# Substitutions in an antibody Fv against a DUF3244 domain-containing protein

Target, a DUF3244 domain-containing protein from Chitinophagaceae: MIPQAMLKITEKVKDDILEIVFSDKQLVTKSYSILCEKGSEIMKGKIAGFTQRTCLYIGELKKGKYQFQMDEHTTTTFEII

Starting Fv: VH: QVQLVQSGAEVKKPGSSVKVSCKASGGKFRYFTISWVRQAPGQGLEWMGWINIYFDKTNYAQKFQGRVIITADESSNTAYMELNSLKSEDTAVYYCAKHIEPKVFSEDGNWMTGLDIWGQGTMVTVSS VL: DIVLTQTPLSLPVSLGDQASISCRSSQSLLGDDGDTYLHWYLQKPGQSPKLLIYKASNRASGVPDRFSGSGSGTDFTLKISRVEAEDLGVYFCSQGVKDPRITFGAGTKLELK

Predicted starting complex, target first:
Amino acid sequence: MIPQAMLKITEKVKDDILEIVFSDKQLVTKSYSILCEKGSEIMKGKIAGFTQRTCLYIGELKKGKYQFQMDEHTTTTFEII
Amino acid sequence: QVQLVQSGAEVKKPGSSVKVSCKASGGKFRYFTISWVRQAPGQGLEWMGWINIYFDKTNYAQKFQGRVIITADESSNTAYMELNSLKSEDTAVYYCAKHIEPKVFSEDGNWMTGLDIWGQGTMVTVSS
Amino acid sequence: DIVLTQTPLSLPVSLGDQASISCRSSQSLLGDDGDTYLHWYLQKPGQSPKLLIYKASNRASGVPDRFSGSGSGTDFTLKISRVEAEDLGVYFCSQGVKDPRITFGAGTKLELK
């Protein structure tokens, strides 16, 4: 069984910022990806350990639906409106 | 196109406080992280602290902890540095400078990018 | 605290010389993200510092390609392939590796012989 994501993100984003809030502080730095609706990776990076709140600057992305993926087992959808 | 313009020179007595302003133009101020760096006459650069505007989160060098207060006002696009209990050793030029915006900024535990835009500096002289 | 040690403290040159400035860190400057958080600045007389190199090897906007940064872990070098008069001044390294006590080296003064 794959664990449910232990994070929350804004499901509909109006600003240049995607805020990510973890249930507990992450103990290690983790990789993330943003996938477009067709599944292509359009953005990637790392989120520092020992934090609960993180901002991604996404103002260059077009309006539409995306997937936020953290490690291969955590996937959450969001929409830029 | 981002510019940082600081308040004018100040002459202070020991034991008093100084508050230096740093007004930003261009860019999106709410996404800035701003450091304050000072330079005593003939000396090197000394980091004092930074503020991340979005999180309203500060970090201070241990040497200044308890004496420095860094704040920002989004309505005026202005950051401030206040240094209390001034001593003659605090005579320096005080700079504000903006970090290159990282794609990711966390409330805690950040890696700090280079300072790509600097203010003109503010001379603070502490004399008895 | 991470200590940055610059050598030399003074570097006399002739115009057209190659110059090399060292910055050694007391701890690794490699972030968990795989980037190295070492930056270089030039301060010309009477001016604010100006960013030259960020993250060890990336030239800032408008910086000539005669400037290059290299190194990893704890040992870093700034090179100027042909020194010009506008390059004279004091060079500082700084670090920004996580938990976020930024520090500077003491500076290297590049000056004419």
């Amino acid at each position: 069984m794959i664990p449910q994501a232990m994070l929350k993100i804004t499901e509909k984003v109006k600003d240049d910022i995607l805020e990510i809030v973890f249930s507990d502080k992450q103990l290690v730095t983790k990789s993330y990806s943003i996938l477009c609706e067709k599944g292509s990776e359009i953005m990637k990076g790392k989120i520092a350990g020992f934090t609960q709140r993180t901002c991604l600057y996404i103002g260059e992305l077009k309006k539409g639906k995306y997937q936020f993926q953290m490690d291969e087992h955590t996937t959450t959808t969001f929409e830029i409106i | 196109q981002v510019q940082l313009v600081q308040s004018g020179a100040e002459v202070k007595k020991p034991g008093s406080s100084v508050k230096v302003s740093c007004k930003a133009s261009g860019g999106k101020f709410r996404y800035f992280t701003i450091s304050w760096v000072r330079q005593a006459p003939g000396q090197g650069l000394e980091w004092m602290g930074w503020i991340n505007i979005y999180f309203d989160k500060t970090n201070y060098a241990q040497k200044f902890q308890g004496r420095v207060i860094i704040t920002a006002d989004e309505s005026s696009n202005t950051a401030y540095m206040e240094l209390n209990s001034l001593k003659s050793e605090d005579t320096a030029v005080y700079y504000c400078a903006k970090h290159i915006e990282p794609k990711v900024f966390s409330e805690d535990g950040n890696w700090m990018t280079g300072l790509d835009i600097w203010g003109q500096g503010t001379m603070v002289t502490v004399s008895s | 605290d991470i200590v940055l040690t610059q050598t030399p403290l003074s570097l006399p040159v002739s115009l057209g010389d190659q110059a090399s400035i060292s910055c050694r860190s007391s701890q690794s400057l490699l972030g968990d993200d795989g980037d190295t958080y070492l930056h270089w600045y030039l301060q010309k007389p009477g001016q604010s510092p100006k960013l030259l190199i960020y993250k060890a090897s990336n030239r800032a906007s408008g910086v000539p390609d005669r400037f290059s940064g290299s190194g990893s872990g704890t040992d870093f070098t700034l090179k100027i392939s042909r020194v010009e008069a506008e390059d004279l001044g004091v060079y500082f390294c700084s670090q920004g590796v996580k938990d976020p006590r930024i520090t500077f080296g003491a500076g290297t003064k590049l000056e004419l012989k």

The prefixes H: and L: mark the heavy and light chains, and target residues have no prefix. Numbering is sequential along each chain. Nothing here has been assayed: all structures and effects on binding are model predictions.

The site centres on the target strand from R53 to Y57, which pairs with the CDR-H3 backbone at H:K103, H:F105 and H:E107. CDR-H1 and CDR-H2 cover the adjoining surface around D16, I17 and E19, while CDR-L1 reaches T29 and K46. Each variant is made from and compared with the working design, the best so far.

## Variant 1

The substitution is S to W at position H:106, where serine touches T51 and hydrogen-bonds to T54. Predicted binding is weaker. Tryptophan meets A48, F50 and T51, but the T54 bond disappears, as does the backbone bond from H:E107 to R53. Its bulk probably disturbs the strand pairing.

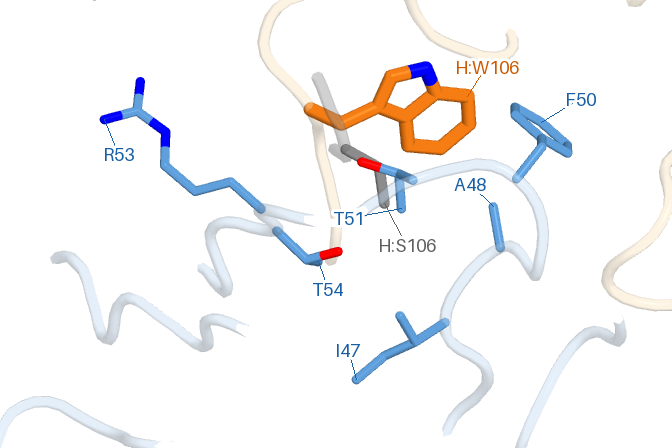
S to W at H:106 near A48, F50, T51 and T54, with the old side chain gray, the new one orange and target residues blue. These views use one predicted model apiece and draw its polar contacts as dashes; a bond that most other predictions lack is treated as absent in the text.

## Variant 2

Y to S at position H:54 accompanies D to E at position H:108. The tyrosine lies against I17 and C55 and hydrogen-bonds to E19; the aspartate grazes K25, F50 and T51. Predicted affinity falls sharply. Glutamate reaches K25, T51 and the Q52 backbone, whereas serine holds no steady contact, making the missing ring the likelier cause.

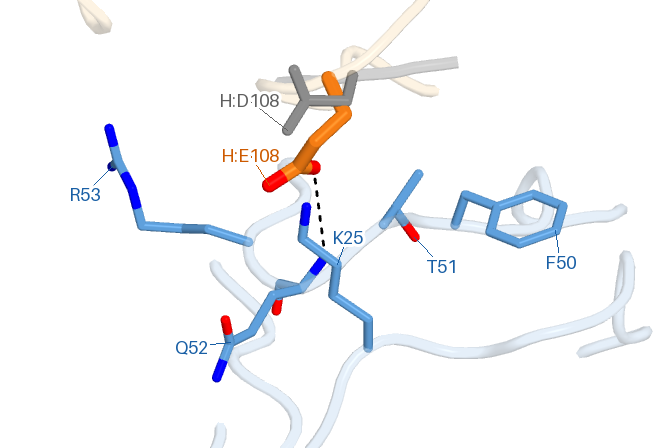
D to E at H:108, with K25, T51 and Q52.

## Variant 3

K to L at position H:28 replaces a salt-bridge partner of D16, and F to Y at position H:105 alters a residue backbone-bonded to C55. The variant is a poorer predicted binder. Tyrosine keeps that bond, but leucine only skims D16. A new H:R30 bridge to D15 apparently cannot offset the lost charge, the added hydroxyl, or both.

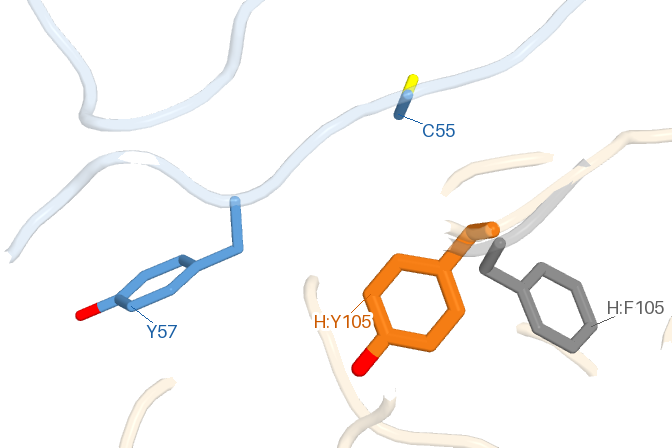
F to Y at H:105, with C55 and Y57.

## Variant 4

F to Y at position H:105, opposite C55, is now paired with D to Y at position H:108, near K25, F50 and T51. The predicted loss is large. The C55 bond survives, H:Y108 merely brushes F50, and other binder residues lose contacts with I17, Y32 and T54. Removing an acid near K25 may contribute, though neither substitution is isolated.

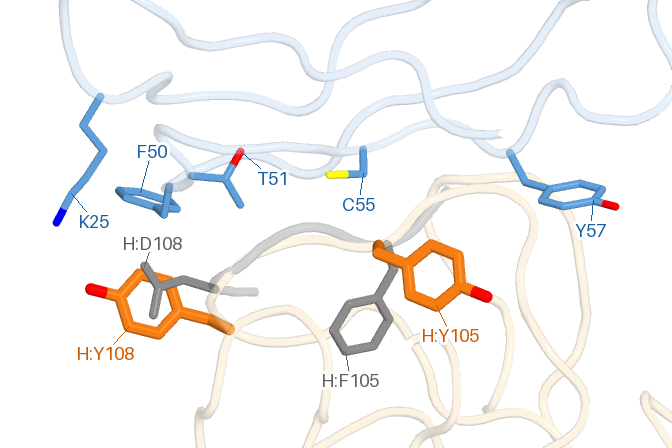
F to Y at H:105 and D to Y at H:108, with K25, F50, C55 and Y57.

## Variant 5

E to Y at position H:107 replaces a glutamate that engages R53 through packing, a backbone bond and a salt bridge. Predicted affinity rises, and this becomes the working design. Tyrosine retains all but the bridge, while H:Y31 gains a bond to the D15 backbone and H:Y54 settles against E19. An aromatic face may suit this arginine better than a solvated acid does.

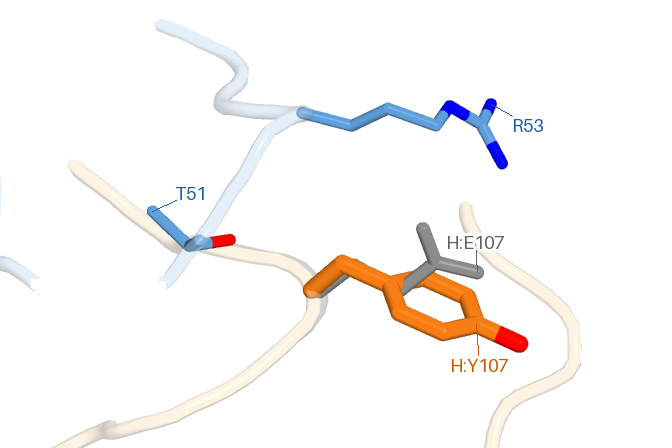
E to Y at H:107, with T51 and R53.

## Variant 6

F to M at position H:55 removes a ring resting on R53, T54 and C55. The variant is predicted to bind more weakly. Methionine reaches R53 and C55 but not T54, suggesting that a flexible chain covers this strand less well.

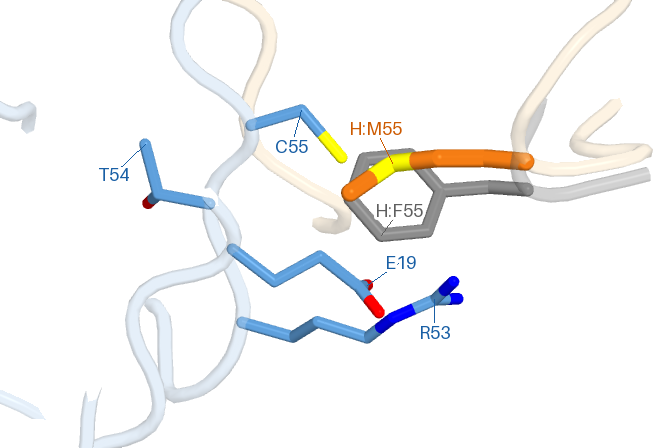
F to M at H:55, with R53, T54 and C55.

## Variant 7

Y to L at position H:31 comes with Y to K at position H:54. The first tyrosine contacts D15, I17 and Y57, the second I17, E19 and C55. Predicted binding is essentially unchanged, and neither substitution is kept. Leucine still meets I17 and Y57, while lysine lies along I17 and C55 and forms a salt bridge with E19. Both seem to reproduce much of what the rings supply.

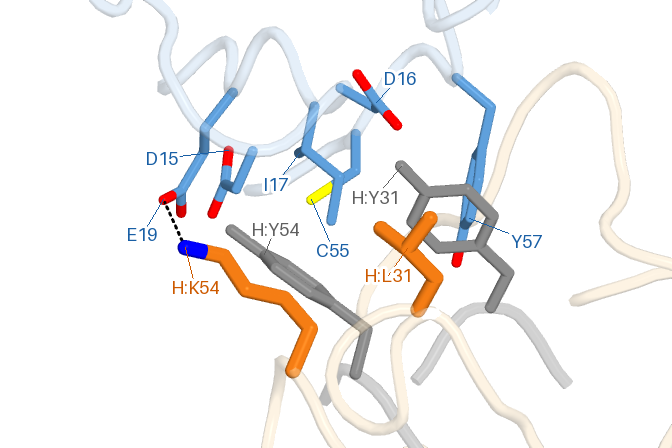
Y to L at H:31 and Y to K at H:54, with I17, E19, C55 and Y57.

## Variant 8

This variant combines Y to H at position H:31 with F to W at position H:105. The tyrosine touches D15, I17 and Y57; the phenylalanine touches Y57 and is backbone-bonded to C55. The result is a predicted gain, and both are carried forward. Histidine adds D16, and tryptophan spreads across I17, C55 and Y57. Fuller coverage of this hydrophobic patch is a plausible reason, although histidine may also help.

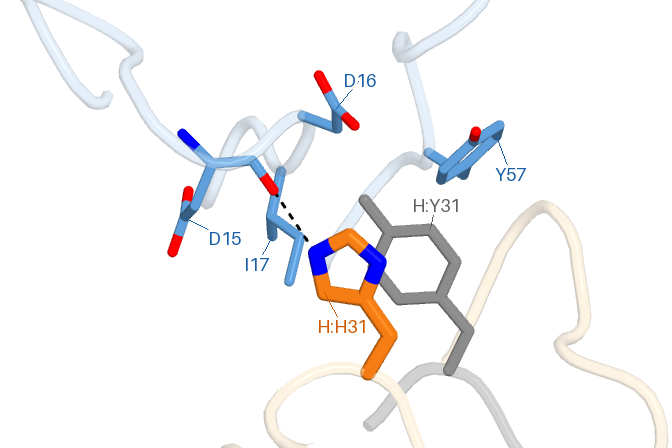
Y to H at H:31, with D15, D16, I17 and Y57.

## Variant 9

K to F at position H:28 is combined with S to D at position H:106. The lysine pairs with D16; the serine touches T51 and hydrogen-bonds to T54. The variant is predicted to bind more tightly and becomes the working design. Phenylalanine lies on D15, I17 and Y57, aspartate sits against T51 and T54, and H:D108 now bonds to T51. H:H31 gives up D15 and I17. Added hydrophobic burial, a better-seated CDR-H3, or both could be responsible.

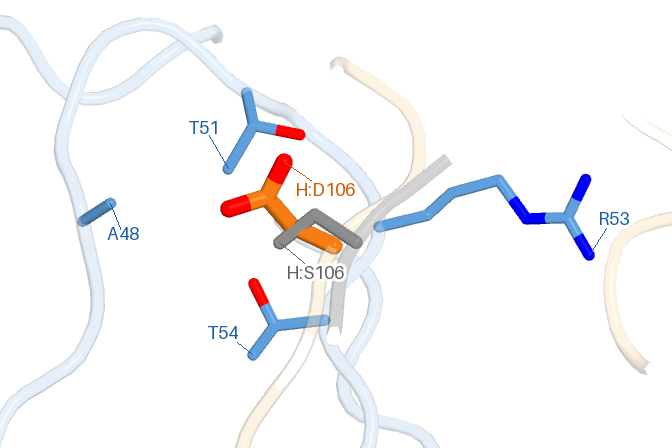
S to D at H:106, with T51, R53 and T54.

## Variant 10

F to M at position H:55 and D to T at position H:108 replace the ring on R53 and C55 and the acid bonded to T51. Predicted binding is far weaker. The complex cannot be modelled with confidence, so no contacts can explain the loss.

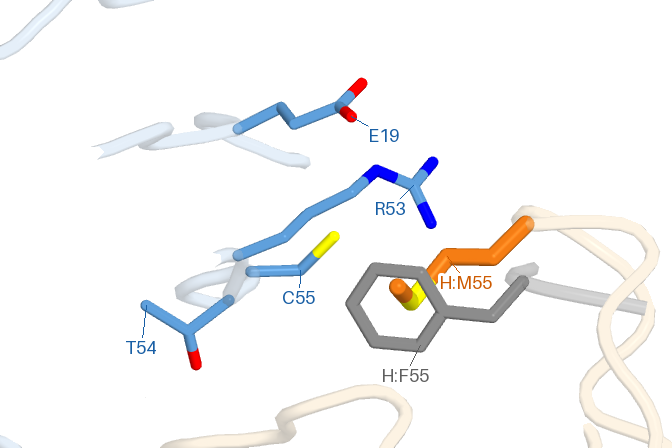
F to M at H:55, with E19, R53 and C55.

## Variant 11

R to K at position H:30 accompanies W to Y at position H:105. The arginine forms a salt bridge with D15, and the tryptophan spans I17, C55, L56 and Y57. Predicted affinity falls. Lysine only grazes I17, and tyrosine retains just C55. Both replacements are conservative, but may lack the reach these positions need.

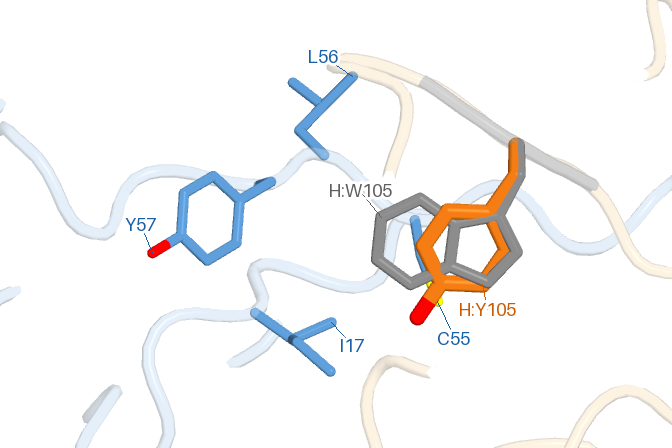
W to Y at H:105, with I17, C55, L56 and Y57.

## Variant 12

The substitutions are F to T at position H:55, which contacts R53 and C55, and D to N at position H:108, which bonds to T51. This is a much poorer predicted binder. Its placement on the target is uncertain, leaving the structural cause unresolved.

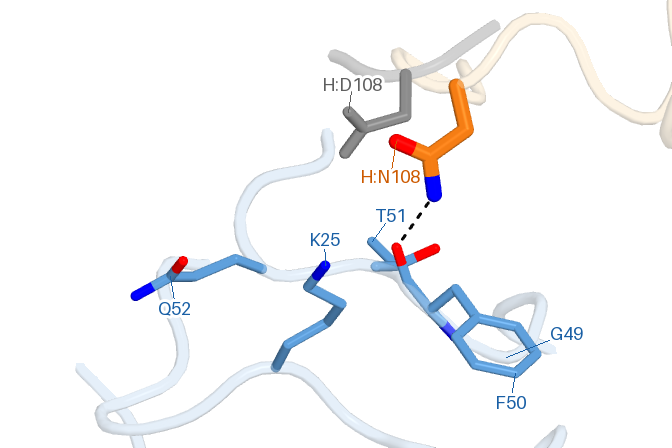
D to N at H:108, with K25, F50 and T51.

## Variant 13

H to Y at position H:31, beside Y57, is paired with D to G at position H:106, against T51 and T54. A predicted loss follows. Tyrosine finds no stable contact, glycine scarcely meets the strand, and other contacts with L56 and Y57 lapse. Glycine may loosen the loop, or tyrosine may fit poorly now that H:F28 is present.

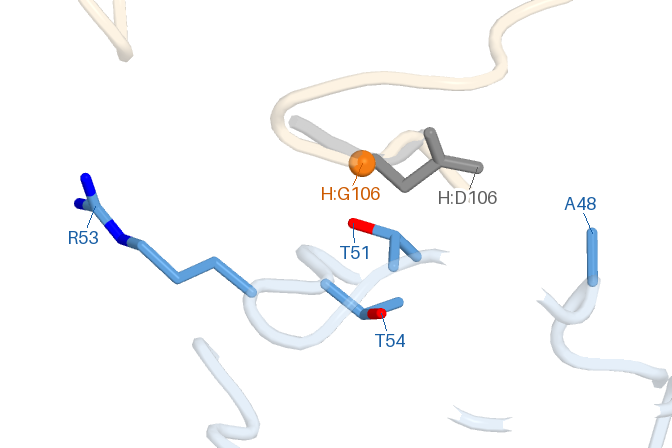
D to G at H:106, with T51, R53 and T54.

## Variant 14

D to N at position H:108 is made alone, replacing the acid that touches and hydrogen-bonds to T51. Predicted affinity falls steeply. Asparagine bonds to the F50 backbone instead. Since the side chains are similar in size, the carboxylate appears important, perhaps both as a partner for T51 and as a charge near K25.

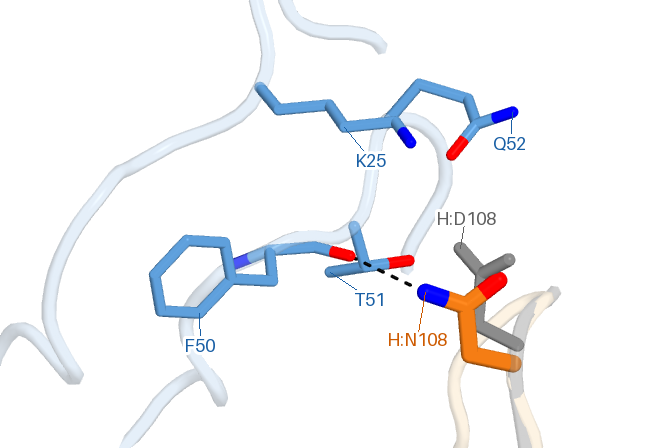
D to N at H:108, with K25, F50, T51 and Q52.

## Variant 15

D to E at position H:108 lengthens the same T51-bonded acid. Predicted affinity holds about level, and the working design keeps aspartate. Glutamate preserves the T51 contacts and adds a salt bridge to K25. This suggests that charge matters more than length here, and points to H:S54 as the liability in variant 2.

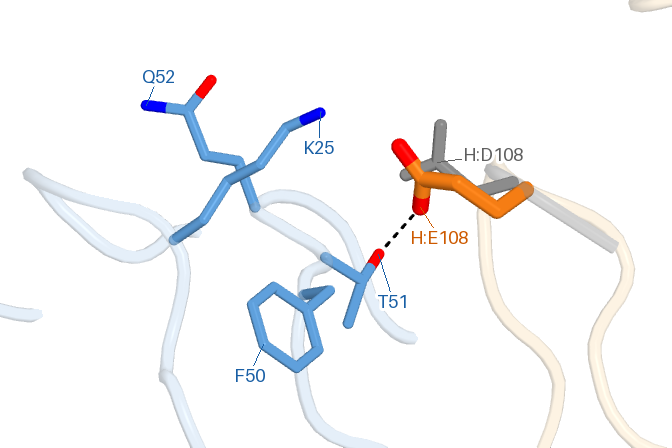
D to E at H:108, with K25, F50 and T51.

## Variant 16

V to L at position H:104 enlarges a side chain resting on L56. The variant is predicted to bind much more weakly. Leucine touches T54 as well as L56, but H:F28 loses D15, I17 and Y57, while H:H31 picks up D15, D16 and I17. The extra bulk seems to shift how the heavy chain sits.

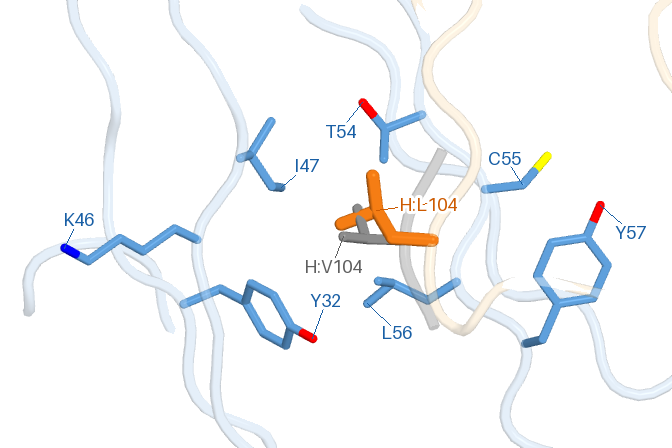
V to L at H:104, with Y32, T54 and L56.

## Variant 17

F to L at position H:55 and D to G at position H:108 alter the contacts with R53 and C55 and with T51, respectively. There is a large predicted loss. No reliable binding geometry emerges, though the result agrees with the other removals of the H:108 acid.

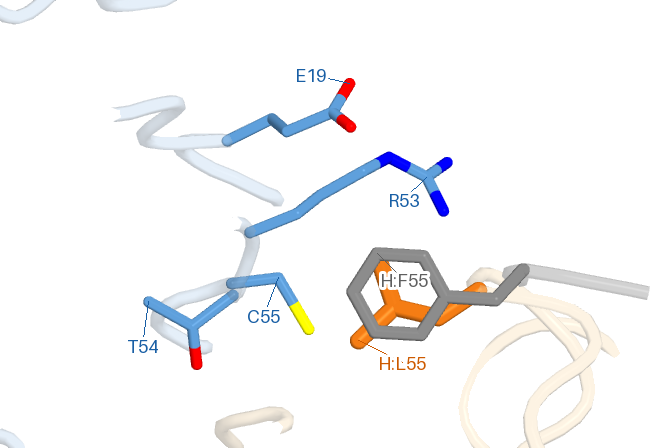
F to L at H:55, with R53, T54 and C55.

## Variant 18

D to Y at position L:32 replaces a hydrogen-bond partner of T29. Predicted binding is about the same, and the substitution is not retained. Tyrosine lies over K46, I47 and A48, while H:W111 loses T29, K46 and I47. One ring apparently takes over surface from another.

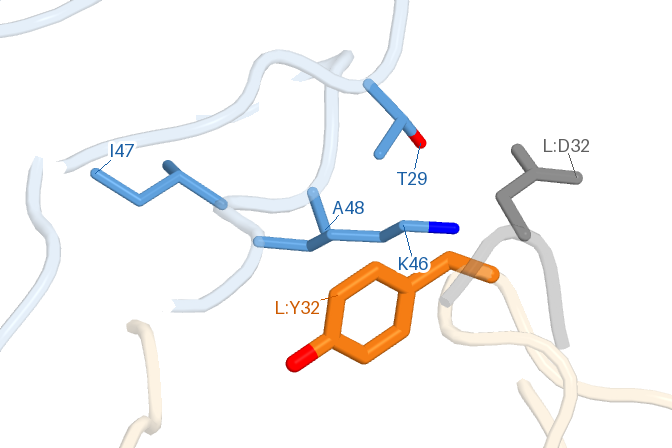
D to Y at L:32, with T29, K46, I47 and A48.

## Final design and target preferences

The best design is variant 9: VH: QVQLVQSGAEVKKPGSSVKVSCKASGGFFRHFTISWVRQAPGQGLEWMGWINIYFDKTNYAQKFQGRVIITADESSNTAYMELNSLKSEDTAVYYCAKHIEPKVWDYDGNWMTGLDIWGQGTMVTVSS VL: DIVLTQTPLSLPVSLGDQASISCRSSQSLLGDDGDTYLHWYLQKPGQSPKLLIYKASNRASGVPDRFSGSGSGTDFTLKISRVEAEDLGVYFCSQGVKDPRITFGAGTKLELK

It carries H:F28, H:H31, H:W105, H:D106 and H:Y107, and is a far better predicted binder than the starting Fv, with a confidently modelled interface.

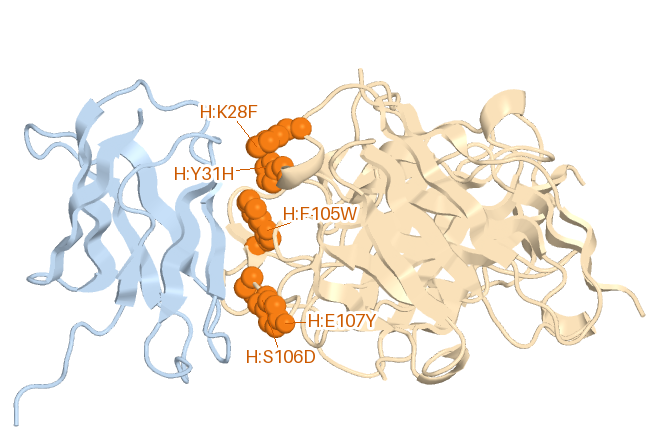
The final complex, with the target pale blue, the binder pale orange and side chains that differ from the start as orange spheres.

The predictions favor a CDR-H3 whose backbone at H:103, H:105 and H:107 pairs with Y57, C55 and R53, surrounded by aromatic side chains. H:Y107 and H:F55 lie against R53, while H:W105, H:F28 and H:Y54 share the patch formed by I17, C55 and Y57. Of the retained substitutions, only H:Y107 is tested alone.

The clearest polar preference is for an acid, D or E, at H:108 near T51 and K25. Position H:54 appears to need a side chain that covers I17 and C55 and also bonds to E19. A compact valine suits H:104, a small polar residue suits H:106, and arginine at H:30 reaches D15. Position L:32 is more permissive.

The predictions argue against neutralising H:108, enlarging H:104 to leucine, placing tryptophan at H:106 or removing the H:55 ring. On the less certain evidence of paired substitutions, they also disfavor serine at H:54, tyrosine at H:105 and glycine at H:106.